# Reading a nanobody interface, replacement by replacement

The target is the Activator of Hsp90 ATPase homologue 1/2-like C-terminal domain-containing protein from Candidatus Lokiarchaeota archaeon.

Target sequence: MPKIAGNIKIETNPEKIYNILTDGEQTVKWNPIVNEITVLEEHKYLLKSTIGDMTINKIESVKDVYIKWRMEQSDLHSMGYILEEKLPISKVELWVEFEDKKFKKQFKEAANLTLEGLKKYIDYIEAGGNILEYKKQ

Starting nanobody, numbered sequentially rather than by an antibody scheme: DVQLVESGGGLVQPGGSLRLSCAASESILLDYVMAWYRQGPGEQRELVAVILRNGKPYYADSVKGRFTISRDNAKNMVYLLMSNLRPEDTAVYYCNRLGDSPWGQGTQVTVSS

Computed backbone of the complex, before any changes:
């Protein structure tokens, strides 16, 4: 199964990043590729996104370290975030597994946009911004 | 592909100890966050322990205080020291990069009197 990964550095601790990432409903606020989100159950969501509609479900996590999502009704199979503290920053890796290798460039770009969106959101919060007023770009 | 080979499993009595080893075929373990998983009879595979690139460990609640994950980057090895073993720790144990697939054959740990 084809796999891609990207990473980014964010000036905050892994706990703050983990709390944002594990709140799937919050994703539409910060992730530029997500247009709509519908809560189906705890930890299970329907996403409308620039790379297709899908159901996502959190299937594995380690507090402040790791989250794995399973995707259904999509060429995307699974994705995971790995968080590592490298004072004064955290390194965030996003890996993605998918079915058809022809989507490799598209999914790599979406992963990078996701990571950049996450960093912009967290940088806004760290600068004292109000999340109720945040406008993703 | 990097090959990961688990070893050190066996039969042990409750309260006993074992050390599992994970040997990589290449020196790329330095670049990975590594993990131990286990799968008990009729159960789904579950994450047991994680070790970050800098050596910081994390554990599932069921094994905290009893298990210790470590890495020896010079030997390209990851270890799981299991102490105070219980029957519920009986499983096939797998080493892998955190969140990665496919899986190796694993090493069987059986805790029985």

Every complex described here is a computed model, and every binding outcome is a prediction rather than a measurement.

## 1. V33I/R53Y

Problem: The starting nanobody is the first template. Its CDR1 residue V33 rests against target I82 and E84, while R53 in CDR2 forms salt bridges with target E84 and E93. Would the V33I/R53Y variant bind less well?

Solution: Yes, it is predicted to bind less well, and the template stays. No reliable pose emerges. Losing the salt bridges may matter, but the two replacements cannot be judged separately.

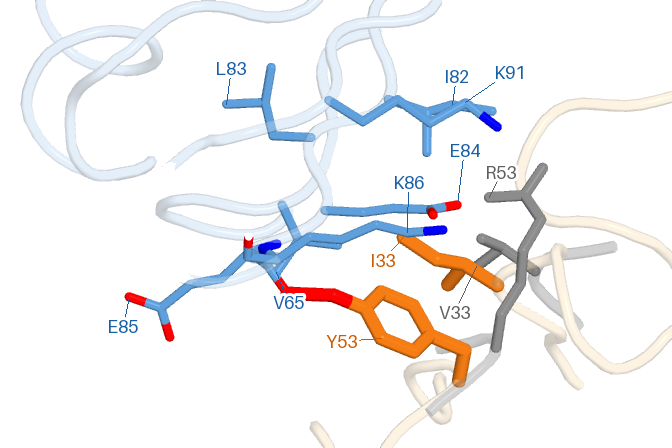
V33I/R53Y near target I82, E84 and K91, with old side chains gray, new ones orange and target residues blue. Only one of the repeated predictions is pictured each time, with dashes for its possible hydrogen bonds; some don't hold up in repeat predictions, and the text doesn't count them.

## 2. L52M/S101E

Problem: L52 in CDR2 touches target E84, and S101 in CDR3 hydrogen-bonds to target E97. Could L52M/S101E weaken the interaction?

Solution: Unlikely; it is predicted to strengthen it, and both replacements enter the template. M52 reaches target V65 as well as E84, while E101 grazes target K68 and H77. Binder L47 gains contact with target E60, and binder R53 loses a backbone hydrogen bond to target E84. Methionine's reach may help, though neither replacement is tested alone.

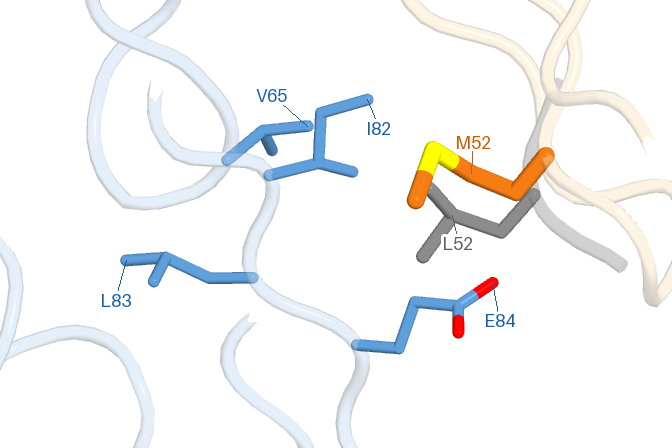
L52M beside target V65, I82 and E84.

## 3. L98F

Problem: L98 in CDR3 nestles against target Y66 and I82. With L98F, is binding tightened or loosened?

Solution: Greatly loosened, according to the prediction, so leucine stays. The variant cannot be placed with confidence. A rigid aromatic ring may be too bulky for this hydrophobic spot.

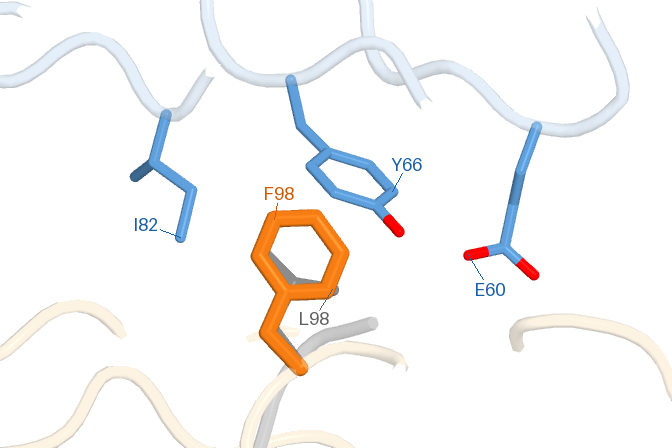
L98F laid onto the template's pose, with target E60, Y66 and I82.

## 4. V33S

Problem: Binder V33 now only brushes target I82 and E84. Is it correct to say that the V33S variant outperforms the template?

Solution: No; it is predicted to underperform badly and is dropped. It has no dependable pose. Such light contacts hardly explain the loss, though valine may support the loop or shield a nonpolar patch that suits serine poorly.

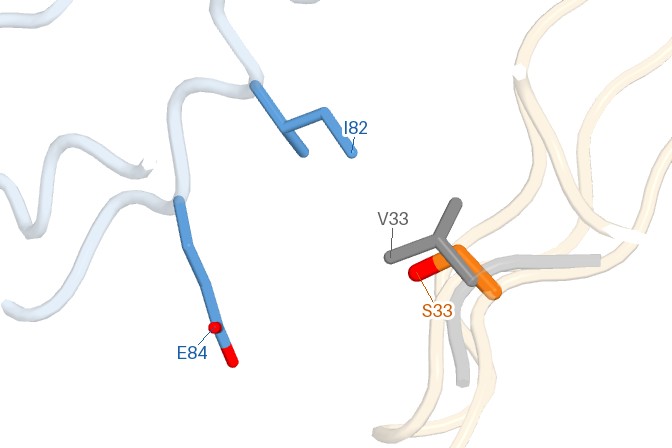
V33S next to target I82 and E84.

## 5. R53K

Problem: Binder R53 pairs with target E84 and E93, close to the like charge of target K91. Would the R53K variant bind less well than the template?

Solution: Yes, weaker binding is predicted, and arginine remains. K53 keeps the salt bridge to target E84 but misses E93, and binder L47 leaves target E60. Arginine's broad charged group probably spans two carboxylates better than lysine's single amine.

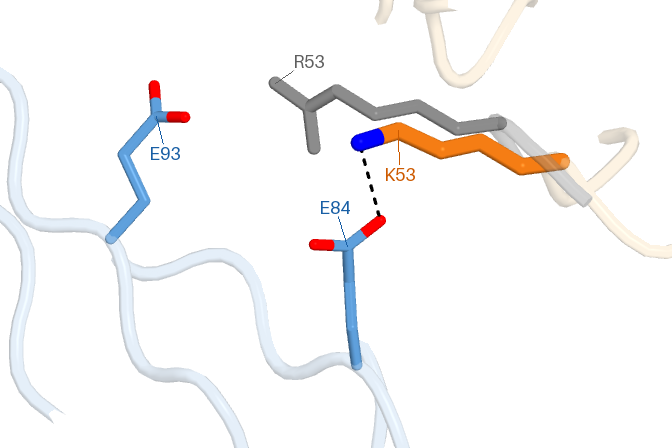
R53K with target E84 and E93.

## 6. V50F

Problem: V50 in CDR2 scarcely reaches target V62. Could V50F weaken the interaction?

Solution: Unlikely; the modelled interaction is stronger, and F50 joins the template. The ring lies against target V62 and V65, plausibly filling space that valine leaves empty. Binder V33 settles onto target I82 and binder E101 gains a salt bridge to target K68, although binder Y58 loses contact with target V62.

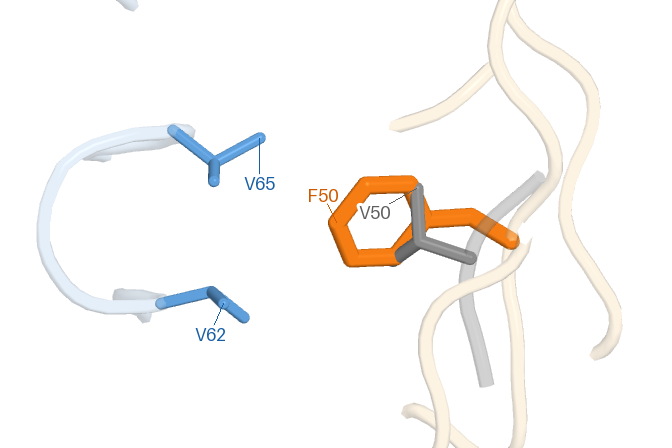
V50F beside target V62 and V65.

## 7. R97S

Problem: R97 in CDR3 sits near the like charge of target K3, and in the starting design it also pairs with target E93. With R97S, is binding tightened or loosened?

Solution: Predicted binding is much looser, so the template is unchanged. No trustworthy pose is found. Any relief from repulsion seems outweighed, perhaps because serine is too short to fill the site or reach target E93.

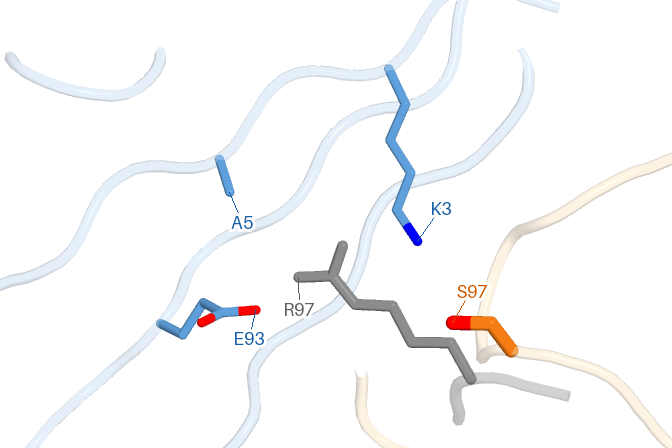
R97S near target K3, A5 and E93.

## 8. M34V/D100W

Problem: M34 in CDR1 has no steady target contact. D100 in CDR3 forms a salt bridge with target K3 but lies near the negative target E97. Is it correct to say that M34V/D100W outperforms the template?

Solution: Yes, it is predicted to bind better, and both replacements are kept. W100 lies against target K3 and W95, binder E101 gains a backbone hydrogen bond to target E97, and binder R97 is no longer close to target K3. Broader packing and less repulsion are plausible reasons. Binder V34 makes no lasting contact, but an indirect contribution remains possible.

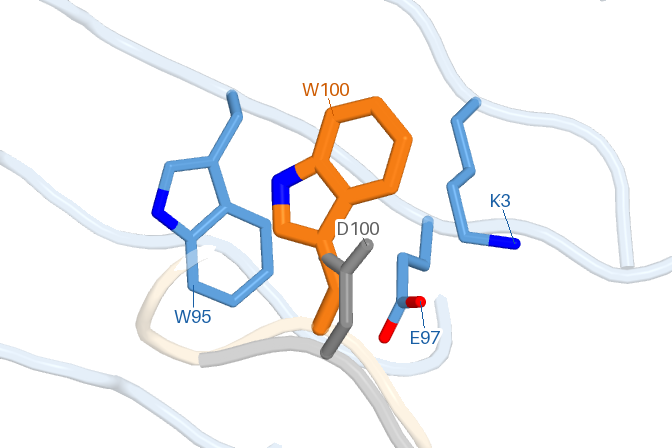
D100W among target K3, W95 and E97.

## 9. R97H

Problem: In this template, binder R97 forms a salt bridge with target E93. Would the R97H variant bind less well?

Solution: No, it is expected to bind better, and it becomes the template. H97 hydrogen-bonds to target E93 and leans on I82, while binder L98 gains a backbone hydrogen bond to target W95. The compact ring seems to combine polar bonding with a snug fit that neither arginine nor serine offers.

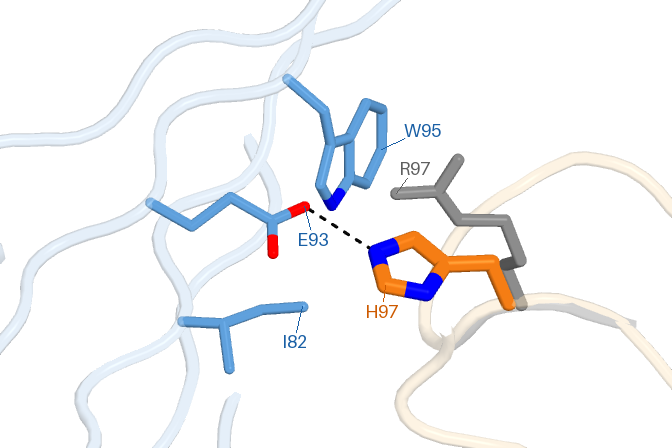
R97H with target I82, E93 and W95.

## 10. M52W/L98F

Problem: Binder M52 contacts target V65 and E84. Binder L98 contacts target Y66 and I82 and has a backbone hydrogen bond to W95. Could M52W/L98F weaken the interaction?

Solution: Yes, severe weakening is predicted, and neither replacement is kept. The variant has no convincing pose. L98F alone fares poorly in variant 3 and could account for this, leaving the effect of M52W unknown.

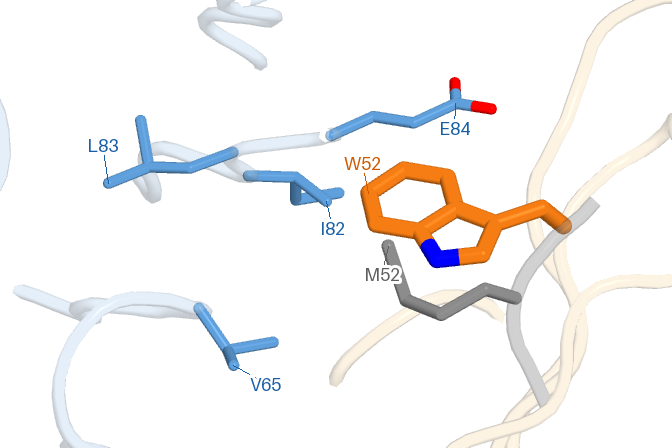
M52W near target V65, I82 and E84.

## 11. Y58H/W100G

Problem: Y58 in CDR2 currently covers target V62 and V65, and binder W100 lies against target K3 and W95. With Y58H/W100G, is binding tightened or loosened?

Solution: Loosened sharply in the model, so the template stands. H58 retains only target V65, and G100 just skims target E97. Binder H97 trades target I82 and E93 for K3. Shrinking two aromatic residues probably removes packing from both patches at once.

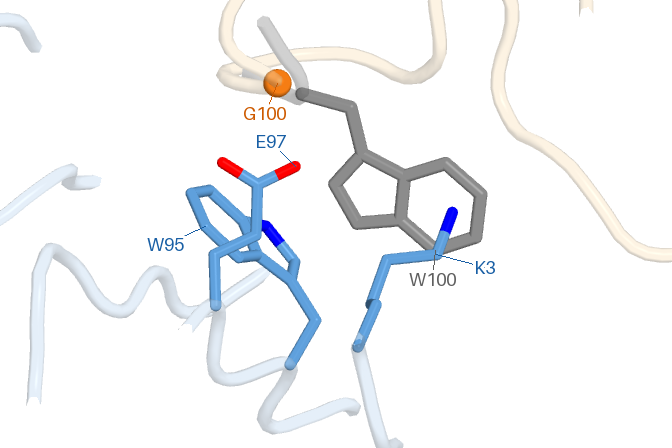
W100G, one of the paired replacements, with target K3, W95 and E97.

## 12. W100G

Problem: Binder W100, which touches target K3 and W95, is now replaced alone. Is it correct to say that the W100G variant outperforms the template?

Solution: No; its predicted binding is weaker, and tryptophan stays. G100 only grazes target W95 and E97, and binder H97 loses target I82. The large ring apparently supplies useful packing, and the steeper fall in variant 11 suggests that Y58H adds its own cost there.

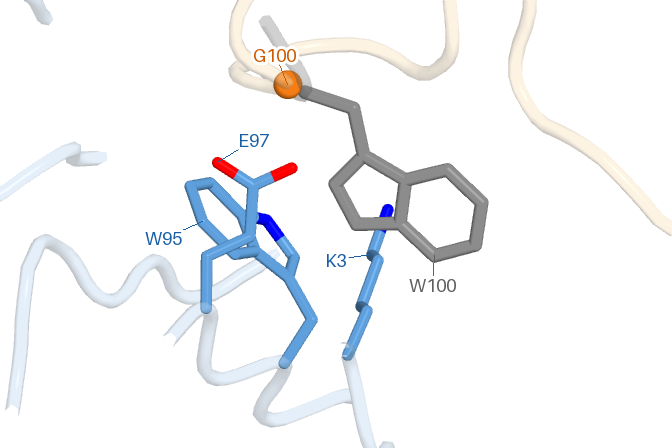
W100G alone, with target K3, W95 and E97.

## 13. W100G/E101T

Problem: Binder W100 contacts target K3 and W95. Binder E101 pairs with target K68, touches H77 and has a backbone hydrogen bond to the like-charged E97. Would W100G/E101T bind less well than the template?

Solution: Yes, less well by prediction, and it is set aside. T101 adds a hydrogen bond to target E97 but gives up K68 and H77. G100 makes only glancing contacts, and binder H97 shifts from target I82 to W95. Threonine does not appear to make up for the missing tryptophan.

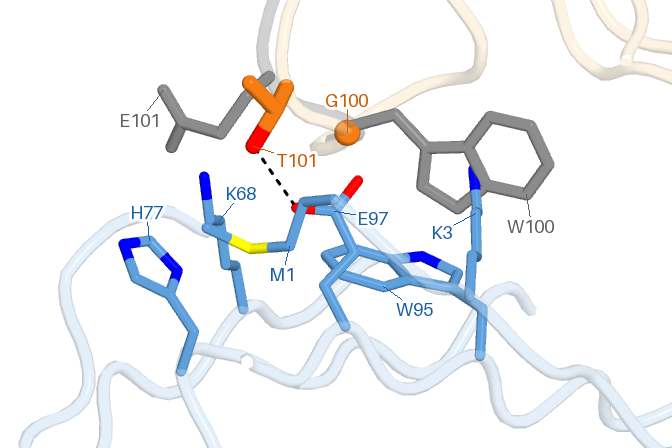
W100G/E101T near target K3, K68, H77, W95 and E97.

## 14. Y58L

Problem: The ring of binder Y58 rests on target V62 and V65. Could Y58L weaken the interaction?

Solution: Yes, it is expected to weaken it, so tyrosine is retained. L58 hardly reaches either valine, suggesting that this position needs the ring's length and breadth as well as hydrophobicity.

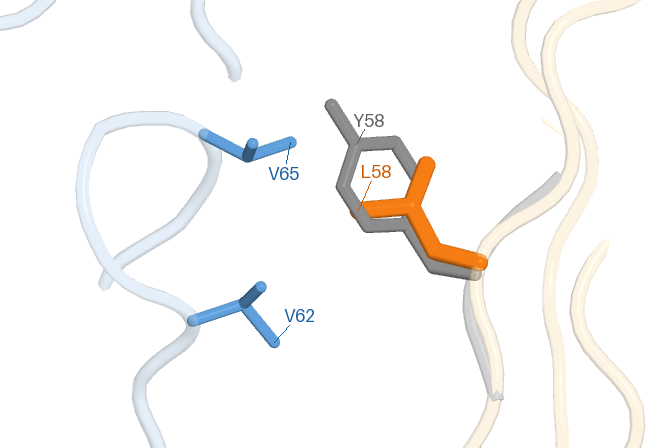
Y58L beside target V62 and V65.

## 15. F50Y/Y58I

Problem: Binder F50 and Y58 share target V62 and V65. With F50Y/Y58I, is binding tightened or loosened?

Solution: Computed binding is far looser, and the template holds. Y50 still meets both valines, but I58 has no steady contact, and binder V33 loses target I82. Removing the ring at position 58 is a likely cause, though the added hydroxyl at position 50 may contribute.

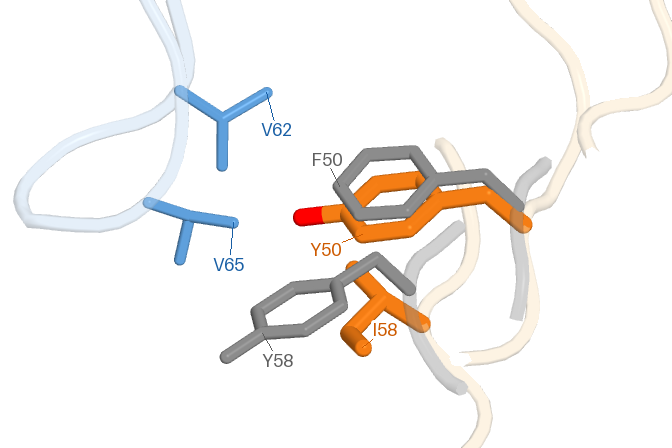
F50Y/Y58I with target V62 and V65.

## 16. G99R

Problem: G99 in CDR3 makes a backbone hydrogen bond to target K68. Is it correct to say that the G99R variant outperforms the template?

Solution: No; it is predicted to bind far worse and is not kept. R99 pairs with target E93 and touches W95, and binder L47 and F50 reach target Y66. However, the bond to target K68 disappears, binder H97 loses target E93, and both H97 and L98 leave target I82. Arginine seems to win its contacts by displacing its neighbours.

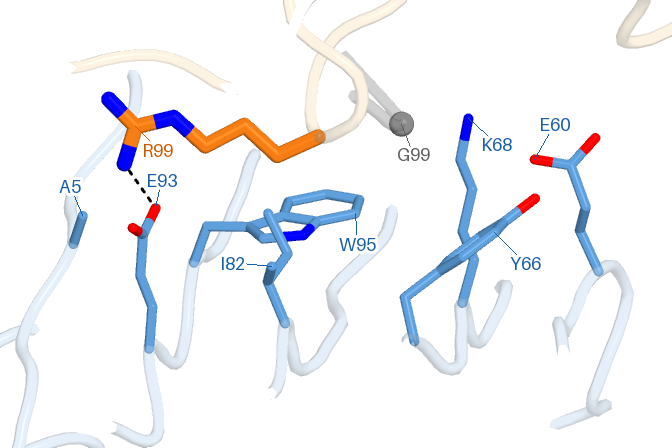
G99R amid target Y66, K68, I82, E93 and W95.

## 17. G99N

Problem: Binder G99 has no side chain and holds target K68 through its backbone. Would the G99N variant bind less well than the template?

Solution: Yes, far less well in the prediction, so glycine stays. N99 keeps that bond and also presses against target K68. Binder L98 switches its backbone bonding from target W95 to Y66 and K68, and binder H97 again loses target I82 and E93. As with arginine, adding a side chain probably shifts the loop.

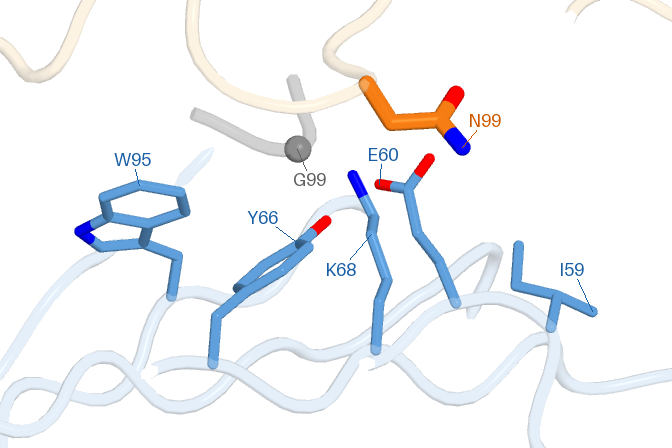
G99N near target E60, Y66, K68 and W95.

## What the predictions favor

The best design is variant 9, which carries M34V/V50F/L52M/R97H/D100W/S101E. It has a confidently modelled interface and is predicted to bind far better than the starting nanobody.

Final sequence: DVQLVESGGGLVQPGGSLRLSCAASESILLDYVVAWYRQGPGEQRELVAFIMRNGKPYYADSVKGRFTISRDNAKNMVYLLMSNLRPEDTAVYYCNHLGWEPWGQGTQVTVSS

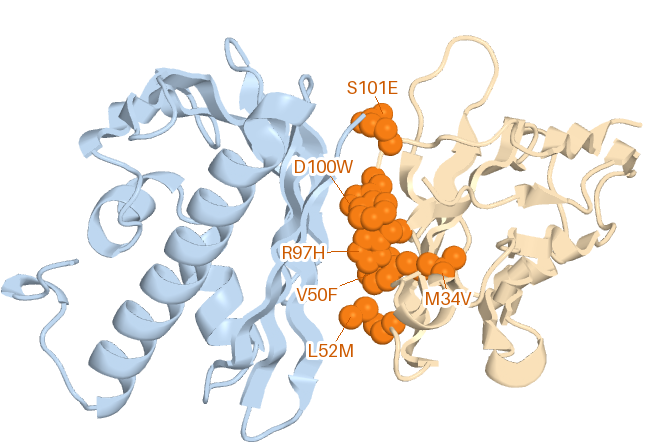
The final complex, with the target pale blue, the binder pale orange and side chains that differ from the start as orange spheres.

Against this target's strands, the predictions favor aromatic rings at binder F50 and Y58 to cover target V62 and V65. Nearby, binder M52 lies across target V65 and E84, binder R53 bridges target E84 and E93, and the small, nonpolar binder V33 meets target I82. Framework Y37 and L47 contact target E60.

In CDR3, they favor histidine at 97 to join target I82 and E93, leucine at 98 against target Y66 and I82, and glycine at 99. Tryptophan at 100 covers target K3 and W95. Glutamate at 101 pairs with target K68, although its benefit, like that of binder M52 and V34, is never isolated.

The predictions argue against serine at binder position 33 or 97, lysine at 53, smaller residues at 58, phenylalanine at 98, added bulk at 99 and glycine at 100. New contacts appear to help most when they leave binder H97 and L98 seated against target I82.